User: The target is a DUF4437 domain-containing protein from Corallococcus: MKTLSKFAAALVVVSAFGLATAKGKTEAAAFQQTAYDKLTWTEMMPGGPSVHVLWGDMKKGPYALLMKFPAGFDSGPHTHSADYHGVLVKGRMTNTSDGAAPAGAVEAGSTWDQPGKMVHRNQCAPESECVMLIAQDKPFDFAPAKAK

The starting binder is an antibody Fv: VH: QVQLVESGGGVVRPGRSLRLSCAASGFTFSDYSMNWVRQAPGKGLEWVAYISLSGYIKYYRDSVKGRFTISRDDSKNTLYLQMNSLRTEDTAVYYCARFELGSIGRVLFYGYMDVWGLGTTVTVSS VL: DIVMTQSPLSLSVTPGEPASISCRSSQSLQDIFDNIFLDWYLQKPGHSPQLLIYLASNRFSGVPDRFSGSGSGTEYTLKISRVEAEDVGVYYCMQIARFPFTFGQGTKLEIK

A model of the two together, with the target as the first chain:
């Protein structure tokens, strides 16, 4: 299996400890606690989602991360190759998916399971940013699906 | 066919205001982020402003921040640039451009300007 | 702000000969997935800009295969394997890695 060298290098540069990295099993679990306002975020695109990886590797899977949408962010219709599981941590979101009845906004603590290859859309309410926990067994990806 | 048409340019004195419009046709306008890009006479391209497809996320180059406001009206398929407190340095051809998100290829959220308007000329002079 | 620096600022090329345009960024344009947020545009005389290359190396639809892009980190190159008369204009690199988005100064390509 191919390990993304940038992931390992980036994690090593940010921290010499506490990250699930590269080959070899030299990392030992240790208690770590980070206040929300001390979390570091990696932007996925300007003006769009940011992530904070909790464990694993987004490029290879499995992983869990926090994903932050700016207030009012709208993903547009899109797909992922694989299923993912979400938990809303902060803010209000509307998640819609093909084949499901329209639903209103959901509050923090709400969960969803998004099937892979199914067109869906995530919208963060404009009143505040949205933060969600995302867990996935497979690599993260994104493919726009334009409505016509 | 996919088309963007700018309008609202003109000649104005410094300190005055203009509102540019960009009419979109041939595509689902509400699915696209948009940019304004300008080009001063004889000069290169300069990015001015961005608006997300939702209309809630906006960014500006520093030299126009506080003076220019980008907006969109999806019911009219129209992008706007409100330009207040115009300066001679704002003299340029102003283009609107559609900002396409990346296609299939497992690339998250990248963009390029695949469709450009013809531009509208703004001249700010005493 | 990320500063984009092109060289040369002008080229004069005999038709059928190759051309190469460099673009350097003041910061890396790569993300954690090795995506490279650099696009190339051509502005032909009297026209609005048109997209040539996106993500450093991908030709946009309808762009001839004599155009190619490459690079990584902070160094990027646009190559034209055989210049044709229709290739005349100003070439711009543009970063879209972070706001504010920025263009290079432009490279004017002319036919000898």
């Amino acid at each position: 299996m191919k390990t993304l060298s940038k992931f390992a290098a980036a994690l090593v540069v940010v921290s010499a400890f506490g990250l699930a990295t590269a080959k070899g099993k030299t990392e030992a679990a240790a208690f770590q606690q980070t206040a929300y306002d001390k979390l570091t975020w990696t932007e996925m695109m300007p003006g769009g989602p940011s992530v904070h990886v909790l464990w694993g590797d987004m490029k290879k899977g499995p992983y869990a991360l926090l994903m932050k949408f700016p207030a009012g962010f709208d993903s547009g219709p899109h797909t992922h190759s694989a299923d993912y599981h979400g938990v809303l941590v902060k803010g209000r979101m509307t998640n819609t998916s093909d084949g499901a009845a329209p639903a209103g906004a959901v509050e923090a603590g709400s969960t969803w399971d998004q099937p892979g290859k199914m067109v869906h859309r995530n919208q963060c309410a404009p009143e505040s940013e949205c933060v969600m926990l995302i867990a996935q067994d497979k690599p993260f990806d994104f493919a726009p699906a334009k409505a016509k | 066919q996919v088309q963007l048409v700018e309008s609202g340019g003109g000649v104005v004195r410094p300190g005055r205001s203009l509102r540019l419009s960009c009419a979109a046709s041939g595509f689902t306008f509400s699915d696209y982020s948009m940019n304004w890009v300008r080009q001063a006479p004889g000069k290169g391209l300069e990015w001015v402003a961005y608006i997300s497809l939702s209309g809630y996320i906006k960014y500006y180059r520093d030299s126009v921040k506080g003076r220019f406001t980008i907006s969109r009206d999806d019911s009219k398929n129209t992008l706007y640039l409100q330009m207040n407190s115009l300066r001679t340095e704002d003299t340029a051809v102003y283009y609107c451009a559609r900002f396409e998100l990346g296609s299939i290829g497992r690339v998250l959220f990248y963009g390029y300007m695949d469709v450009w308007g013809l531009g509208t000329t703004v001249t700010v002079s005493s | 702000d990320i500063v984009m620096t092109q060289s040369p600022l002008s080229l004069s090329v005999t038709p059928g000969e190759p051309a190469s345009i460099s673009c350097r960024s003041s910061q890396s344009l790569q993300d954690i997935f090795d995506n490279i947020f650099l696009d190339w545009y051509l502005q032909k005389p009297g026209h609005s800009p048109q997209l040539l290359i996106y993500l450093a190396s991908n030709r946009f639809s309808g762009v001839p295969d004599r155009f190619s892009g490459s690079g990584s980190g902070t160094e990027y190159t646009l190559k034209i394997s055989r210049v044709e008369a229709e290739d005349v204009g100003v070439y711009y690199c543009m970063q879209i890695a972070r706001f504010p988005f920025t263009f290079g100064q432009g490279t004017k390509l002319e036919i000898k």

How does it sit?

Model: Every structure here is predicted, and every binding outcome is computed from those structures rather than measured. H: and L: mark the heavy and light chains, each numbered sequentially; target residues have no prefix.

In CDR-H3, H:F109 lies against M44, M45, P49 and F142, and H:E100 forms a salt bridge with K146. CDR-H2 covers P70 and G72 through D74. CDR-L1 meets M44, M58 and K59, while CDR-L3 rests on P46.

User: What do L:Q30D and L:F99L do?

Model: L:Q30 has no stable contact, and L:F99 rests on P46. This mutant is predicted to impair binding and is dropped. Leucine still meets P46 and the heavy chain gains contacts, so the contacts leave the loss unexplained.

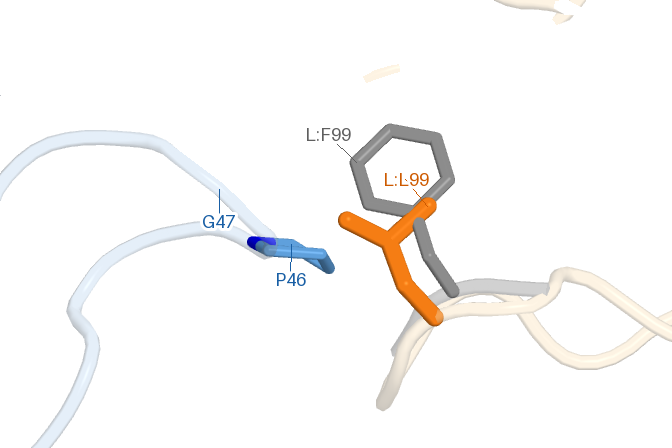
L:F99L is shown near P46 and G47, with the old side chain gray, the new orange and target residues blue. Only one of the repeated predictions is pictured each time, with dashes for its possible hydrogen bonds; a bond that most other predictions lack is treated as absent in the text.

User: And H:I57D with L:F99M?

Model: H:I57 lies against P70 and F73, and L:F99 against P46. Computed binding goes down sharply, and the mutant cannot be placed reliably. A charge on that nonpolar patch is a plausible cause, though neither edit is isolated.

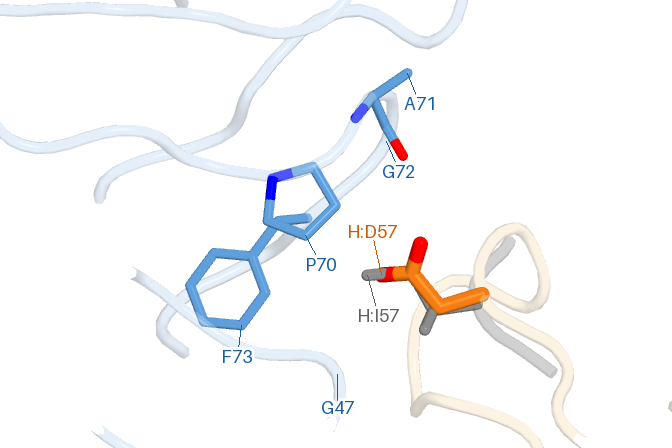
H:I57D is shown with G47 and P70 through F73.

User: What about H:G102S and L:A97L?

Model: The original residues graze P144 and P46, respectively. The pair is predicted to be neutral. Both replacements stay peripheral, with leucine also brushing E43, which probably leaves little to gain or lose.

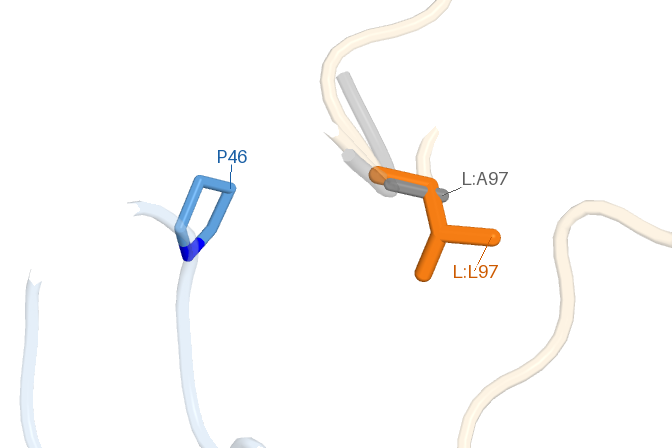
L:A97L appears beside P46.

User: H:Y32W with L:A97D?

Model: H:Y32, in CDR-H1, leans on K146, while L:A97 skims P46. Predicted affinity is about the same. Both contacts persist, suggesting that either aromatic ring can lie along the lysine.

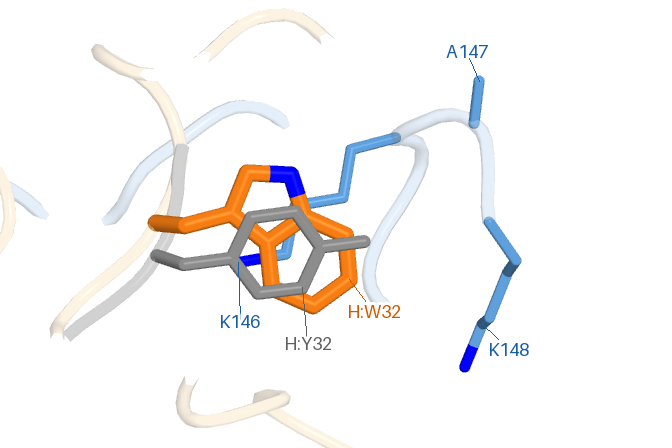
H:Y32W is drawn with K146, A147 and K148.

User: How do H:E100Y and H:F109G fare?

Model: H:E100 pairs with K146, and H:F109 covers M44, M45, P49 and F142. These edits are expected to reduce affinity. Tyrosine only brushes A147, and glycine hardly reaches M45 and F142, although H:L108 picks up P49. Losing the salt bridge, the nonpolar packing or both could be responsible.

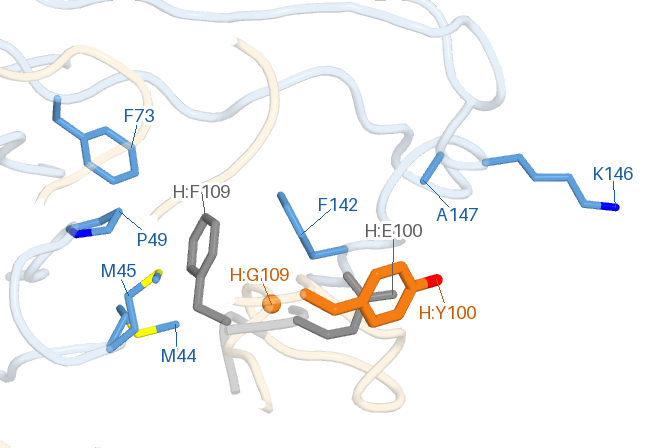
H:F109G and H:E100Y are shown with M44, M45, P49, F142 and K146.

User: What happens with H:R106G and H:F109P?

Model: H:R106 grazes F142, part of the patch under H:F109. Computed binding is essentially unchanged. H:G106 makes a backbone-to-backbone hydrogen bond with F142, and proline retains M45 and F142, while L:F33 loses M44. Gains and losses may cancel.

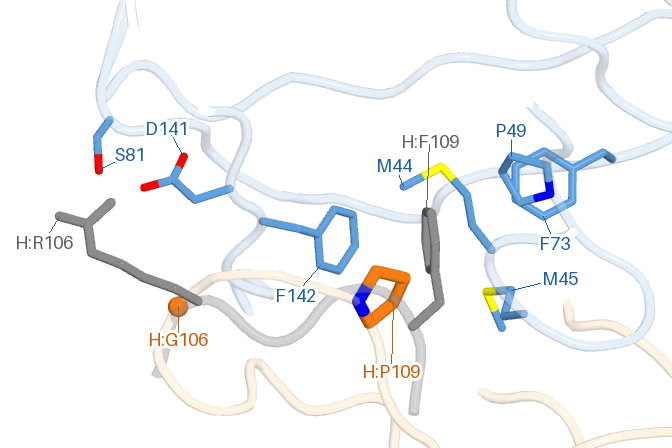
H:F109P and H:R106G appear with M44, M45, D141 and F142.

User: And H:F109K with L:I32F?

Model: H:F109 occupies that nonpolar patch, and the L:I32 backbone hydrogen-bonds to K59. The mutant is predicted to be strongly deleterious, with no dependable binding arrangement. Burying lysine's charge may be costly, but the bulkier L:F32 could contribute. The starting Fv remains the working design.

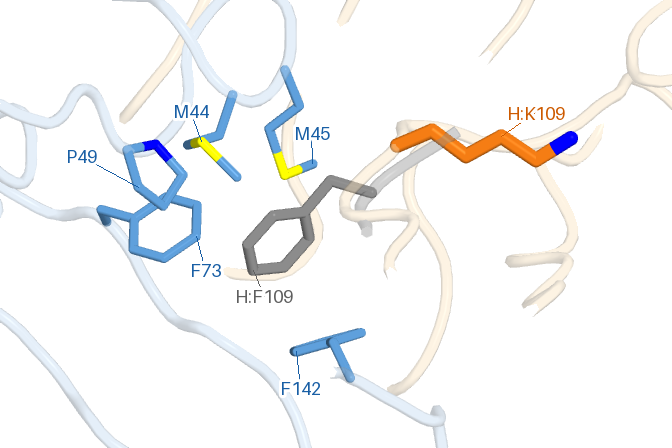
H:F109K is drawn among M44, M45, P49, F73 and F142.

User: What about L:F37L and L:I96L?

Model: L:F37 in CDR-L1 brushes M44, and L:I96 in CDR-L3 brushes P46. The pair is predicted to improve binding and enters the working design. L:L37 has no lasting contact and L:L96 still only skims P46, so the contacts offer no clear reason.

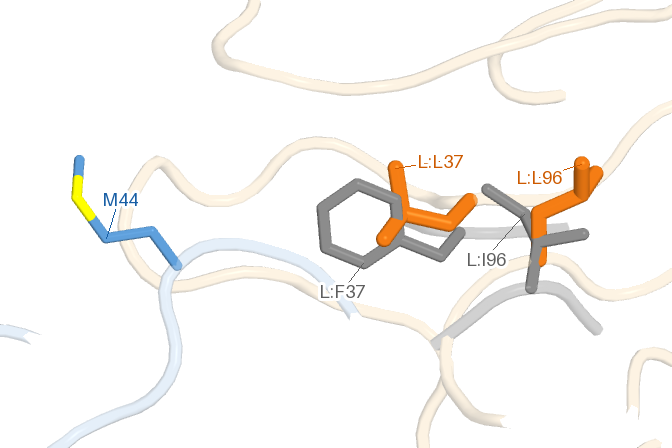
L:I96L and L:F37L are shown with M44.

User: H:L53N together with H:F109P?

Model: H:L53 in CDR-H2 rests on D74, and H:F109 now meets M44, M45, P49, F73 and F142. Predicted affinity is higher, and both edits are kept. Asparagine stays against D74 and adds a hydrogen bond to its backbone. Proline holds M45 and F142, while L:F33 loses M44. An amide plausibly suits this polar spot better than leucine, though its share of the gain is uncertain.

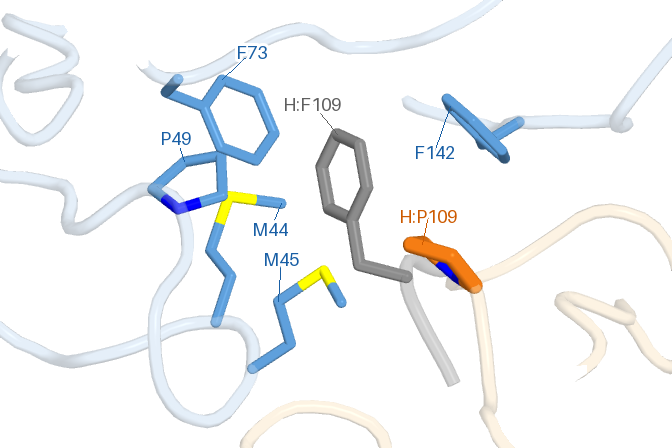
H:F109P appears among M44, M45, P49, F73 and F142.

User: How about H:G102M and H:V107G?

Model: H:G102 grazes P144, and H:V107 lightly meets F140 through F142. Computed binding holds level, so neither is kept. Methionine remains marginal, H:G107 forms a backbone-to-backbone hydrogen bond with F142, and L:I32 loses T42, perhaps offsetting that bond.

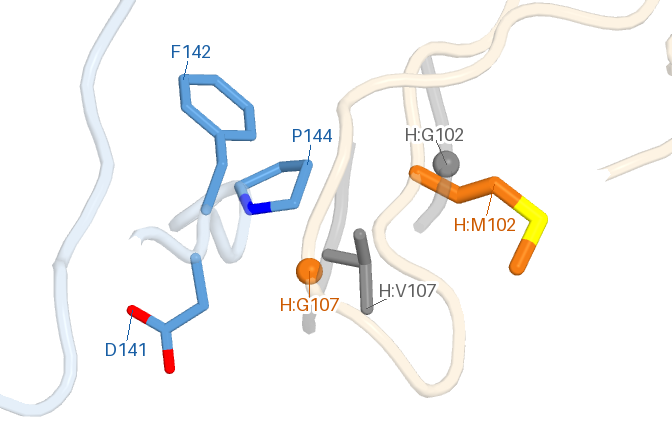
H:V107G and H:G102M are drawn with D141, F142 and P144.

User: And H:S54M with H:L101V?

Model: H:S54 hydrogen-bonds to the G72 backbone, and H:L101 lies against F142. This mutant is predicted to be deleterious. Methionine gives up that bond and rests on D74, H:N53 shifts its hydrogen bond from the D74 backbone to the side chain, and valine merely brushes P144. The missing hydroxyl or valine's shorter reach may be the cost.

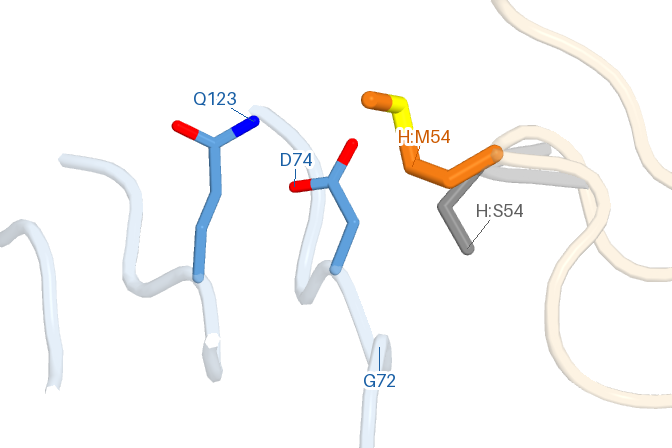
H:S54M is shown with G72, D74 and Q123.

User: What do H:V107G and H:G111L do?

Model: H:V107 skims F140 through F142, while H:G111, also in CDR-H3, has no stable partner. The edits are expected to enhance affinity and join the working design. H:G107 again bonds to the F142 backbone and H:L111 settles against M45, although H:L108 loses M44 and L:I32 loses its bond to K59. Since H:V107G brings no net gain alongside H:G102M, the added nonpolar contact at M45 likely matters, possibly in concert with the glycine.

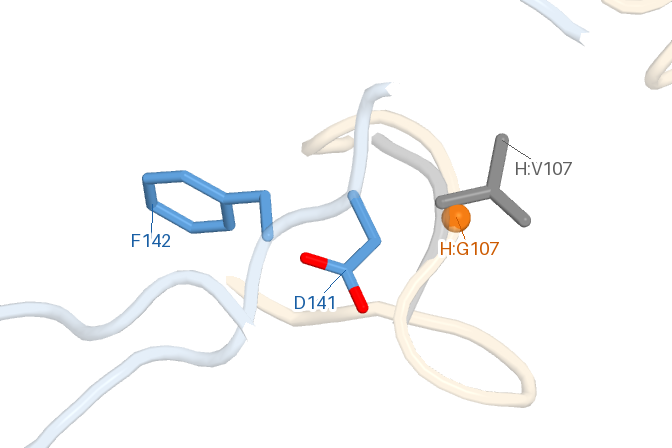
H:V107G appears beside D141 and F142.

User: L:L37I with L:A97L?

Model: L:L37 makes no regular contact, and L:A97 grazes E43 and P46. Predicted affinity hardly moves. The replacements remain equally peripheral, which may be why, though some heavy-chain packing at G47, D74 and D141 slips.

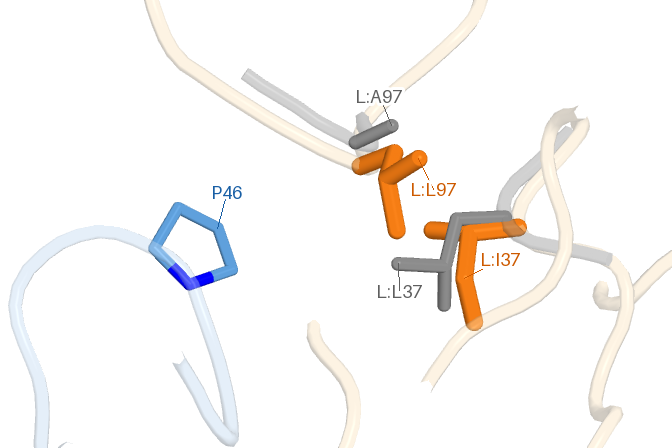
L:A97L and L:L37I are drawn with P46.

User: And H:G105P with L:L37I?

Model: Neither original residue consistently touches the target. The mutant is predicted to be neutral. Neither replacement engages it either. H:L108 regains M44, perhaps compensating as H:Y59 loses G47 and H:R106 loses its packing and salt bridge with D141.

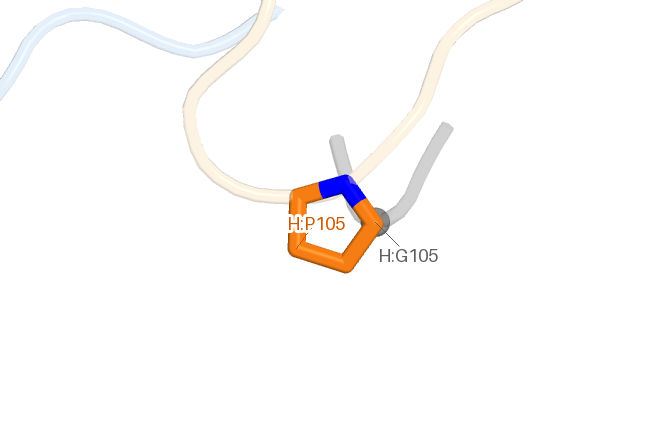
H:G105P is shown with no target residue near enough to draw.

User: What about H:T28R and L:F101Y?

Model: H:T28 in CDR-H1 brushes A147 and K148, and L:F101 rests on P46. Computed binding stays similar. Arginine only skims A147, and tyrosine keeps P46, presumably because the ring is preserved. H:D31 loses a salt bridge with R121, and H:N53 its packing against D74, at no evident net cost.

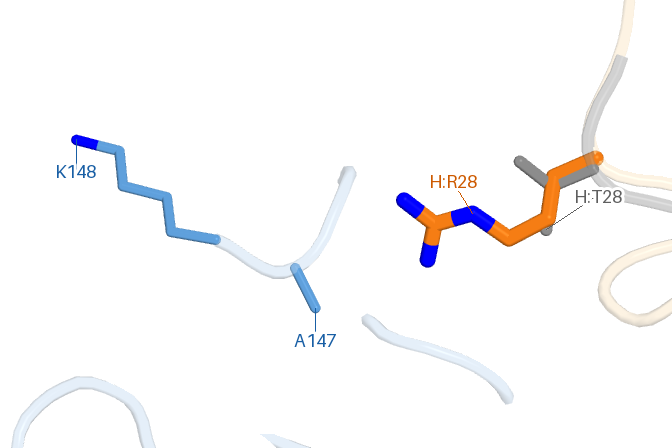
H:T28R appears with A147 and K148.

User: How do H:Y59Q and H:P109I fare?

Model: H:Y59 lies over G47, and H:P109 against M45 and F142. Predicted affinity is lower. Glutamine finds no lasting contact, and isoleucine only grazes M45. H:L101 trades F142 for M45, H:L108 gains M45 and P49, and H:R106 leaves D141. Losing the tyrosine ring or rearranging CDR-H3 could explain the decline.

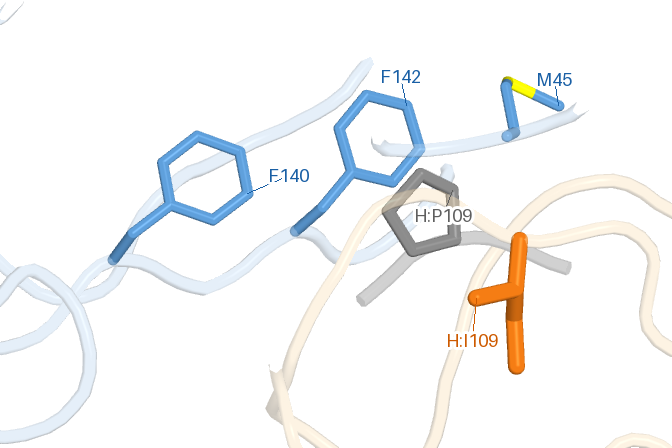
H:P109I is drawn with M45, F140 and F142.

User: And H:S33N with H:L108G?

Model: H:S33 has no regular partner, while H:L108 leans on F140. The pair is expected to leave affinity about the same and is not kept. Asparagine stays unengaged, and glycine scarcely reaches F140. New packing by H:L101 at P144 and CDR-L1 at M44 may balance the lost F142 backbone bond and packing at G47 and K59.

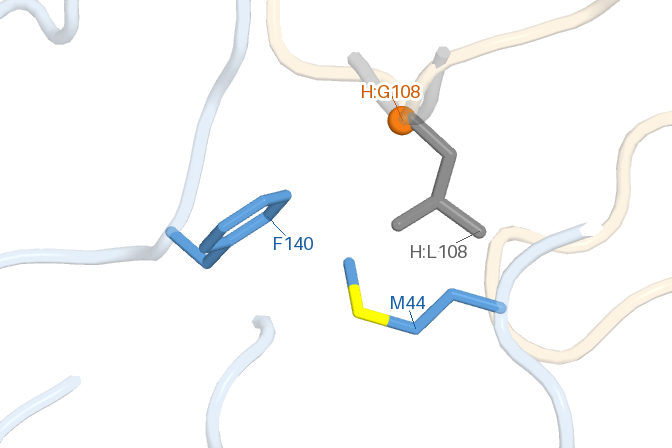
H:L108G is shown with M44 and F140.

User: Which design comes out best overall?

Model: The working design carrying H:L53N, H:V107G, H:F109P, H:G111L, L:F37L and L:I96L: VH: QVQLVESGGGVVRPGRSLRLSCAASGFTFSDYSMNWVRQAPGKGLEWVAYISNSGYIKYYRDSVKGRFTISRDDSKNTLYLQMNSLRTEDTAVYYCARFELGSIGRGLPYLYMDVWGLGTTVTVSS VL: DIVMTQSPLSLSVTPGEPASISCRSSQSLQDIFDNILLDWYLQKPGHSPQLLIYLASNRFSGVPDRFSGSGSGTEYTLKISRVEAEDVGVYYCMQLARFPFTFGQGTKLEIK

Its predicted binding is far better than the starting design's, and its interface is modelled with confidence.

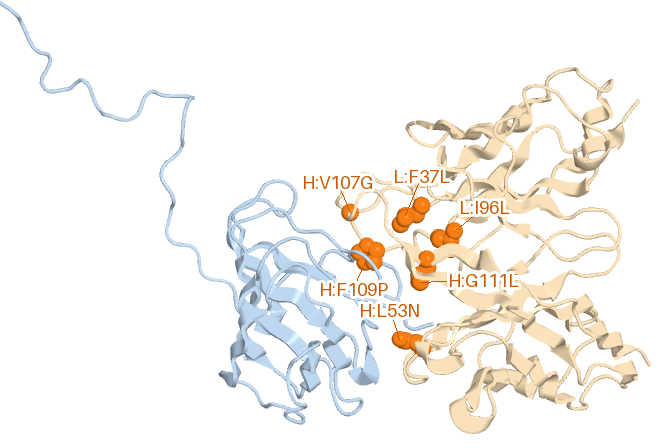
The whole complex shows the target in pale blue, the binder in pale orange and the changed side chains as orange spheres.

User: What does this target want from a binder?

Model: The predictions favor nonpolar cover for M45 and F142, supplied by H:L101, H:P109 and H:L111, with H:G107 bonding to the F142 backbone. They favor small polar side chains, H:N53 and H:S54, at the D74 and G72 backbone, and hydrophobic H:I57 against P70 and F73. Aromatic H:Y59, L:F99 and L:F101 cover P46 and G47, while acidic H:E100 and L:D34 pair with K146 and K59.

They argue against charges replacing H:I57 or H:P109, and against giving up the H:S54 hydroxyl, the H:Y59 ring or the H:E100 salt bridge. Because every mutant combines edits, these single-position preferences remain inferences.